The target is the ParE toxin of an archaeal type II toxin-antitoxin system, parDE.

Target sequence: MSYALIFDQKALKFLESLPKELRERILEKAAAAKHNPIHFFERLEKRSDYKLRVGDYRVIADINHALKRIEVTLIDHRKKVYKKLPKEK

Starting nanobody, numbered sequentially along the chain: QVQLQESGGGLVQPGGSLRLSCAASGSISGLNVMGWYRQTPGNQRELVATITRRGTTEYADSLKGRFTISRENAENTVYLQMNSLKPEDTAIYYCKYEVPLGSSISIAYWGQGTQVTVSS

Computed backbone of the complex, before any changes:
Amino acid sequence: MSYALIFDQKALKFLESLPKELRERILEKAAAAKHNPIHFFERLEKRSDYKLRVGDYRVIADINHALKRIEVTLIDHRKKVYKKLPKEK
Amino acid sequence: QVQLQESGGGLVQPGGSLRLSCAASGSISGLNVMGWYRQTPGNQRELVATITRRGTTEYADSLKGRFTISRENAENTVYLQMNSLKPEDTAIYYCKYEVPLGSSISIAYWGQGTQVTVSS
Repeated sequence: MSYALIFDQKALKFLESLPKELRERILEKAAAAKHNPIHFFERLEKRSDYKLRVGDYRVIADINHALKRIEVTLIDHRKKVYKKLPKEK
Repeated sequence: QVQLQESGGGLVQPGGSLRLSCAASGSISGLNVMGWYRQTPGNQRELVATITRRGTTEYADSLKGRFTISRENAENTVYLQMNSLKPEDTAIYYCKYEVPLGSSISIAYWGQGTQVTVSS
């Protein structure tokens, strides 16, 4: 049973700002992750959320394995994304 | 594009009641789920309640029927009636609007949050 993939508004807005080819690559890889998120996402160091690498971009998500939900909270370039993460703990 | 406007938060004594409301405007989908989540510092947002357009509800187990979610579809507004409030209910309460795009893919819109503080 695959996971539900949910995009927060801010993440979707960022995707819409990208060139079509790059947007499609990110969406395609995120959609592939629905069937096996453990294979695709890596846990962030000292955090509870996850990252998916797509070229120079990073997809940040909260993953609930019990409910089988992947909620994408942030997408940005690798050089910018970690500065935008909210402080946890 | 959906905008959410939350209201009804505030300071209340233990045992008191509050009613939160959240109005959705913009490009409203005919199929959506609205709900409330809450967050305390250092913790993830946790589900409080959700409601579908047809009126199907879901509640966090720990709330023991103290909270009631309802919605007014004509106004695209969701309400959370919170009774018998306890200090542990102190949190920022967020409205969420989730609309499916297809095949288990959805968009989530979040409100700005409204503070609920339960203290003597």

All structures and outcomes described here are computational predictions, not experimental measurements.

The first step introduced E98Y/S104W/Y109L in CDR3, and by the model's reckoning this variant was a weaker binder than the parent sequence. Y98 lay against the target's I6, R69 and E71 and hydrogen-bonded to E71, but lacked the salt bridge E98 had made with R69. W104 rested on the target's L5, A31 and K34, giving up the serine's hydrogen bonds to L5 and K34. L109, like the tyrosine, touched the target's Q9. The pose shifted, and the added packing apparently did not repay the lost polar bonds.

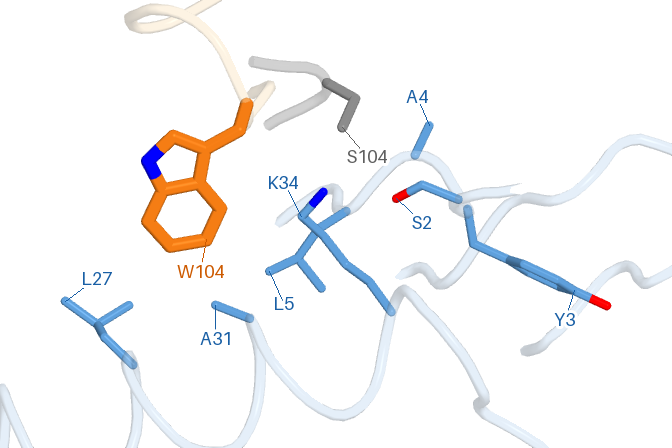
S104W near the target's L5, A31 and K34, with the old side chain in gray, the new one in orange and target residues in blue. The close-ups each come from a single predicted structure, whose polar contacts are dashed; the description keeps to bonds found in a majority of the models.

Next came S106G/A108P/Y109H, also in CDR3, a form predicted to grip the target far less tightly. The model could not place it reliably. In the parent sequence, S106 and A108 had made backbone hydrogen bonds along the target's L5, F7 and Q9, much as one strand pairs with another. Glycine loosens a strand and proline has no amide hydrogen to donate, so either could have undone the pairing, although the histidine may also have contributed.

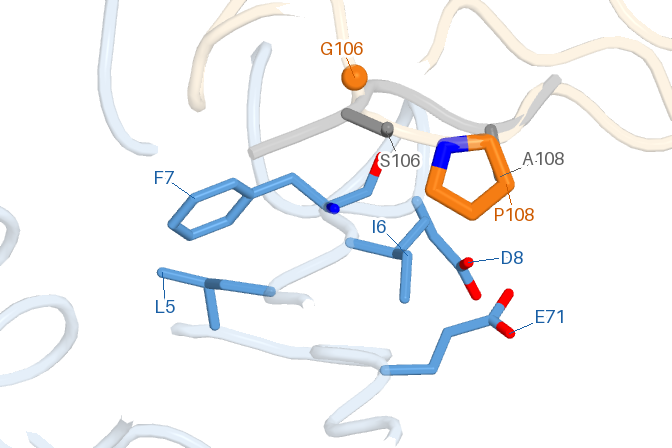
A108P and S106G laid onto the earlier design's pose, beside the target's L5, I6, F7 and D8.

For the CDR3 pair K96R/I107Y, the model suggested lower affinity than before. R96 kept the lysine's salt bridge to the target's E71 and its uncomfortable proximity to the positive R69, while Y107 took over the isoleucine's contact with the target's L12. The binder's E98 and S106 both lost touch with the target's I6, a change that could not be assigned to either replacement.

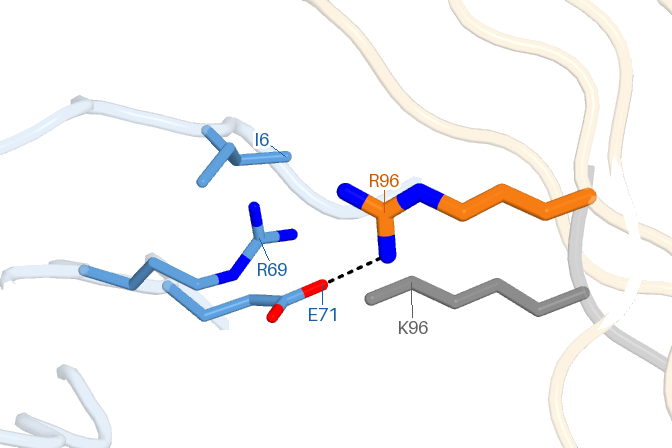
K96R with the target's I6, R69 and E71.

The fourth step was E98M alone, by the model's reckoning a much weaker binder than the parent sequence. No dependable pose emerged. E98 had leaned on the target's I6 and paired with R69. Methionine could supply the nonpolar surface but not the charge, which implied that the salt bridge mattered.

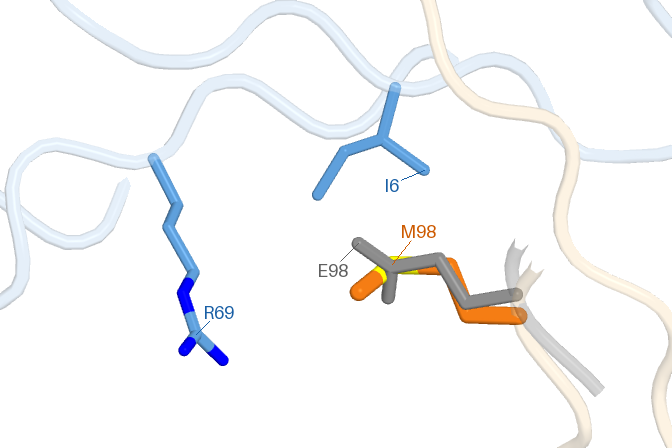
E98M beside the target's I6 and R69.

The I28L/S106L form, altered in CDR1 and CDR3, was predicted to grip the target more tightly, and became the parent sequence. Position 28 had no steady contact with either side chain. L106 kept the backbone bonds to the target's L5 and F7 and still lay on I6, where leucine plausibly made a better hydrophobic partner than serine, though it was not tested alone. Nearby, the backbone bond to the target's K34 passed from the binder's S103 to S104, which let go of L5. The framework's Q44 gained a bond to the backbone of the target's S48.

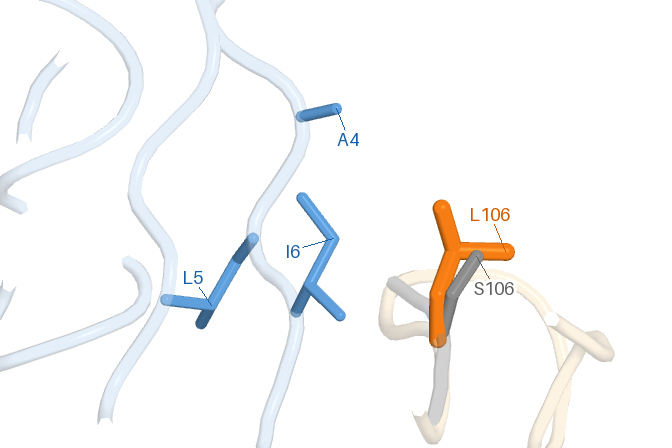
S106L next to the target's A4, L5 and I6.

With Y109L on its own, the model suggested that affinity fell. Leucine still met the target's Q9, but two framework hydrogen bonds disappeared, from Q44 to the target's S48 backbone and from W110 to its E71. A flat aromatic ring may have suited the glutamine better and helped steady the end of CDR3.

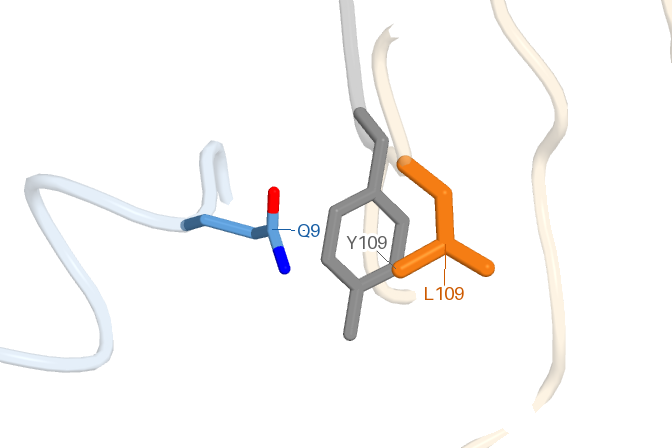
Y109L and the target's Q9.

The seventh step tried Y109V, which the model reckoned a far weaker binder than the parent sequence. Valine only grazed the target's Q9, and the binder's Q44 again lost its bond to the S48 backbone. The decline from tyrosine through leucine to valine suggested that this position needed enough reach to cover Q9.

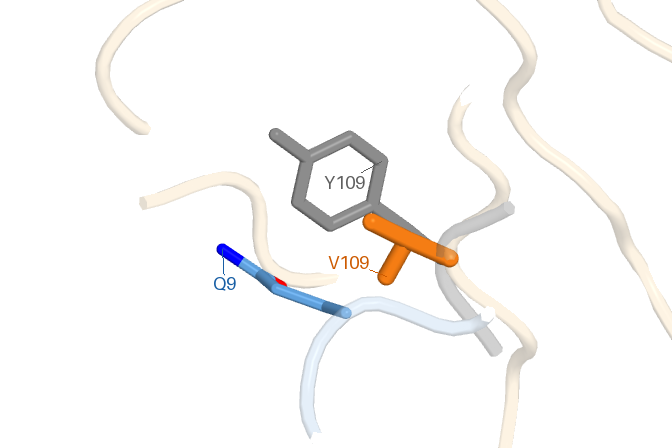
Y109V and the target's Q9.

The A108W form was expected to hold the target much less tightly. The model found no convincing arrangement for the complex. A108 had been hydrogen-bonded through its backbone to the target's F7, and with the two chains so close there was probably no room for an indole ring.

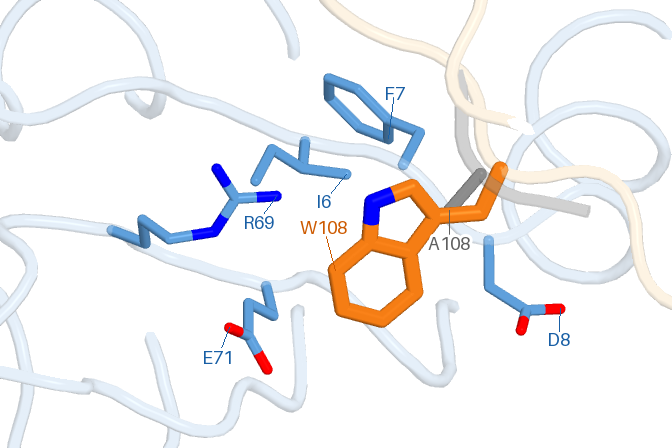
A108W among the target's I6, F7, D8, R69 and E71.

T52N/S103P/I107Y combined one CDR2 replacement with two in CDR3, and the model put its affinity far below that of the parent sequence. Position 52 stayed clear of the target, and Y107 again lay on the target's L12. Whereas S103 had no steady contact, P103 took the backbone bond to the target's K34 from S104, which returned to L5. The binder's I105 lost its packing on L5. Proline may have strained the loop, but these modest changes did not explain so large a drop.

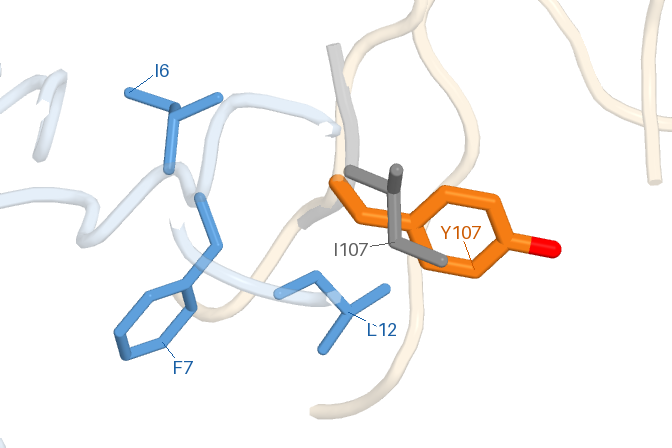
I107Y near the target's I6, F7 and L12.

The tenth step, I105V/A108Y/Y109L in CDR3, gave what the model judged a much weaker binder. It had no trustworthy pose. Valine shortened a side chain that had covered the target's L5 and F7, tyrosine put bulk at the backbone contact with F7, and leucine repeated a replacement already unfavorable alone. All three could have played a part.

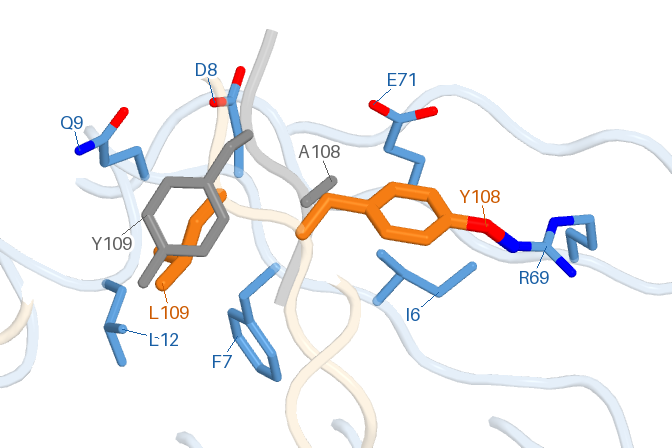
A108Y and Y109L with the target's I6, F7, D8, Q9 and E71.

The V99A/G102T/S104D form, again altered in CDR3, was predicted to grip more tightly and was carried forward. Positions 99 and 102 made no steady contact before or after, D104 kept the backbone bond to the target's K34, and the binder's Q44 lost its bond to the target's S48 backbone. The contacts therefore did not account for the gain. An acidic group near K34 could have helped, although no salt bridge appeared, as could a loop stiffened by losing its glycine.

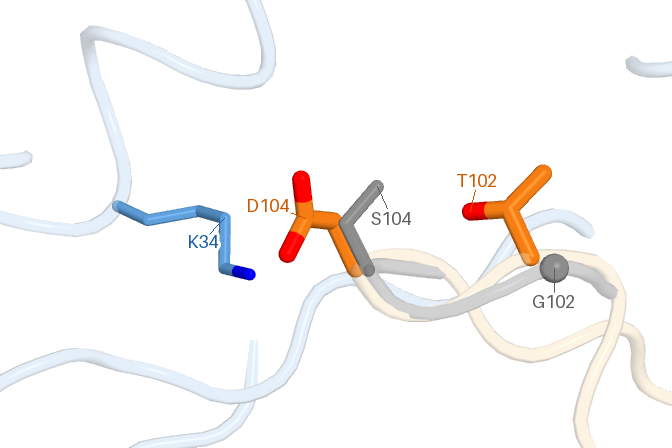
S104D and G102T with the target's K34.

For K96R/A108Y, the model suggested a steep fall in affinity. R96, like the lysine, bridged to the target's E71 while sitting near R69. Y108 preserved the backbone bonds to the target's F7 and Q9 and added packing on I6, F7 and D8. Given the tryptophan result, those extra contacts may have reflected crowding, though the arginine could have shared the blame.

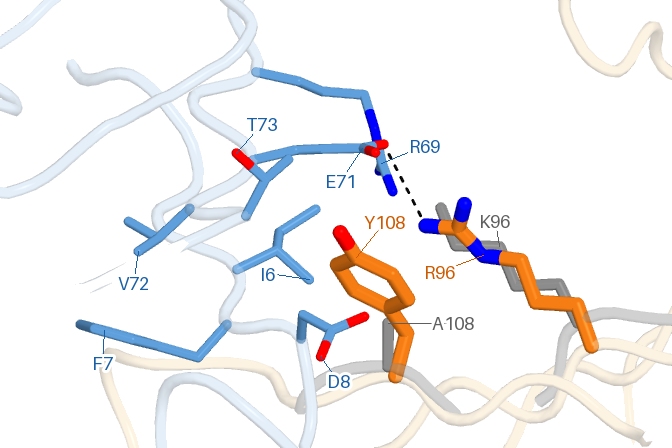
A108Y and K96R among the target's I6, F7, D8, R69 and E71.

The thirteenth step made E98G/I105A/L106I, by the model's reckoning a far weaker binder than the parent sequence. G98 lost both the contact with the target's I6 and the salt bridge to R69. A105 touched the target's L5 as well as F7, and I106 reproduced the leucine's contacts. The binder's L101 reached the target's F7, and D104 gained packing on A31 and a salt bridge to K34. Losing the glutamate was the likeliest cause, consistent with E98M.

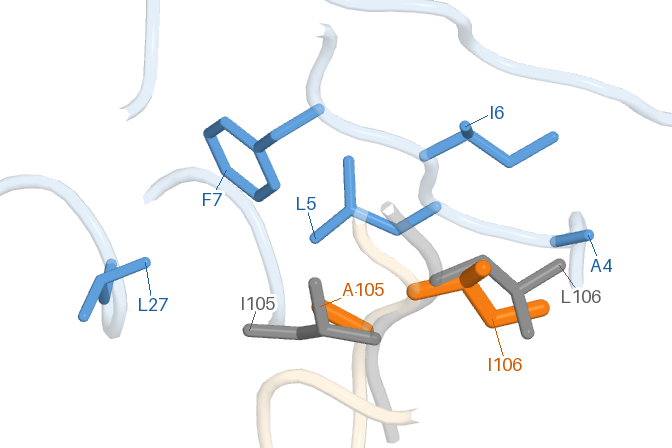
L106I and I105A beside the target's L5, I6, F7 and L27.

The I107Y form, with no other change, was predicted to grip the target more tightly and became the parent sequence. Tyrosine lay on the target's L12 as isoleucine had, presumably offering a broader surface to that helix residue, and the binder's W110 gained a backbone bond to the target's Q9. Its two earlier appearances had probably been spoiled by the accompanying replacements or by a different surrounding sequence.

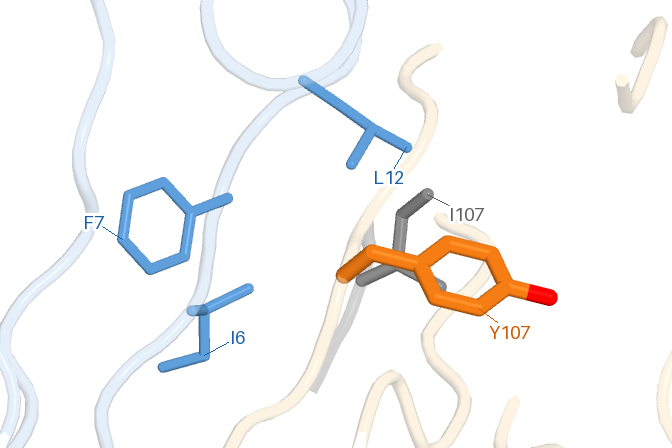
I107Y against the target's I6, F7 and L12.

With L106W/Y107M/Y109W, the model suggested lower affinity than before. W106 kept the backbone pairing and the contact with the target's I6, M107 still met L12, and W109 added a hydrogen bond to its packing on Q9. However, the binder's L101 left the target's L12, and W110 lost its backbone bond to Q9. Giving up the ring at 107 may have mattered, but neither tryptophan was tested separately.

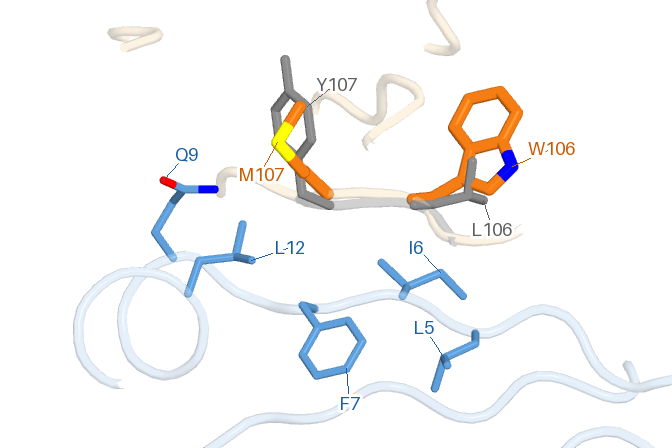
L106W and Y107M with the target's L5, I6, F7 and L12.

The sixteenth step was L106E, which the model reckoned a much weaker binder than the parent sequence. The backbone bonds to the target's L5 and F7 survived, as did the contact with I6. The likely cost lay in holding a carboxylate against a hydrophobic side chain, partly shielded from water and without a compensating charge.

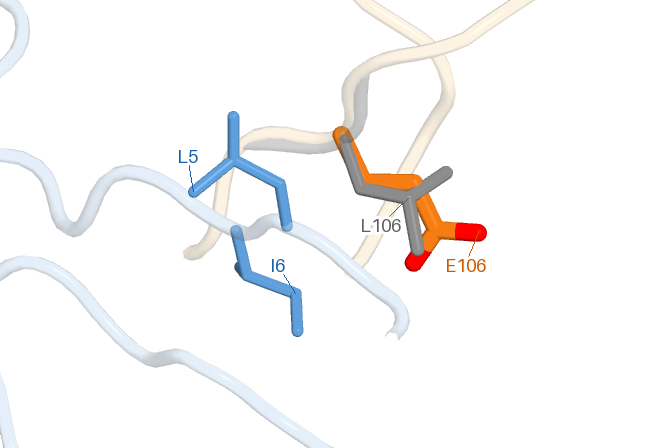
L106E beside the target's L5 and I6.

The best design overall came from the fourteenth step and carried I28L/V99A/G102T/S104D/S106L/I107Y. Its modelled interface was confident, and it was predicted to bind far better than the starting nanobody.

Final sequence: QVQLQESGGGLVQPGGSLRLSCAASGSLSGLNVMGWYRQTPGNQRELVATITRRGTTEYADSLKGRFTISRENAENTVYLQMNSLKPEDTAIYYCKYEAPLTSDILYAYWGQGTQVTVSS

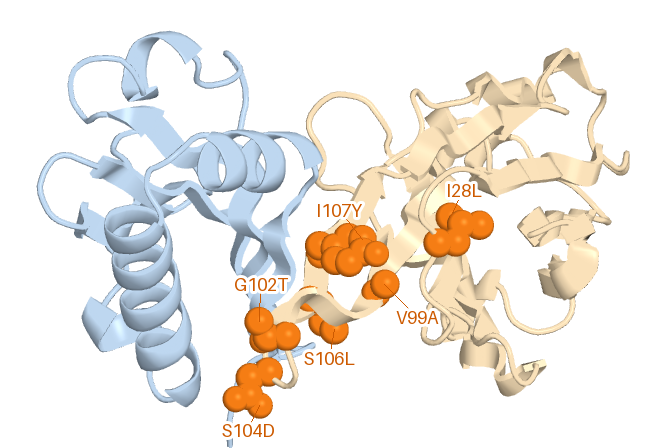
The whole final complex, with the target in pale blue, the binder in pale orange and side chains that differ from the start as orange spheres.

Taken together, the predictions favored a CDR3 that paired as a strand with the target's L5, F7 and Q9 through the backbone of positions 106 and 108, with alanine kept at 108. Around that pairing, they favored hydrophobic or aromatic side chains: I105 on the target's L5 and F7, L106 on I6, Y107 and L101 on L12, and Y109 on Q9. The binder's E98 supplied an acidic partner for the target's R69, K96 a basic one for E71, and the framework's W110 hydrogen bonds to D8, Q9 and E71. D104 near the target's K34 belonged to a favorable combination, though its own share remained uncertain. The predictions argued against bulk at 108, a negative charge at 106, smaller aliphatic side chains at 109 and loss of the acid at 98, and, less conclusively, against glycine or proline in the paired strand.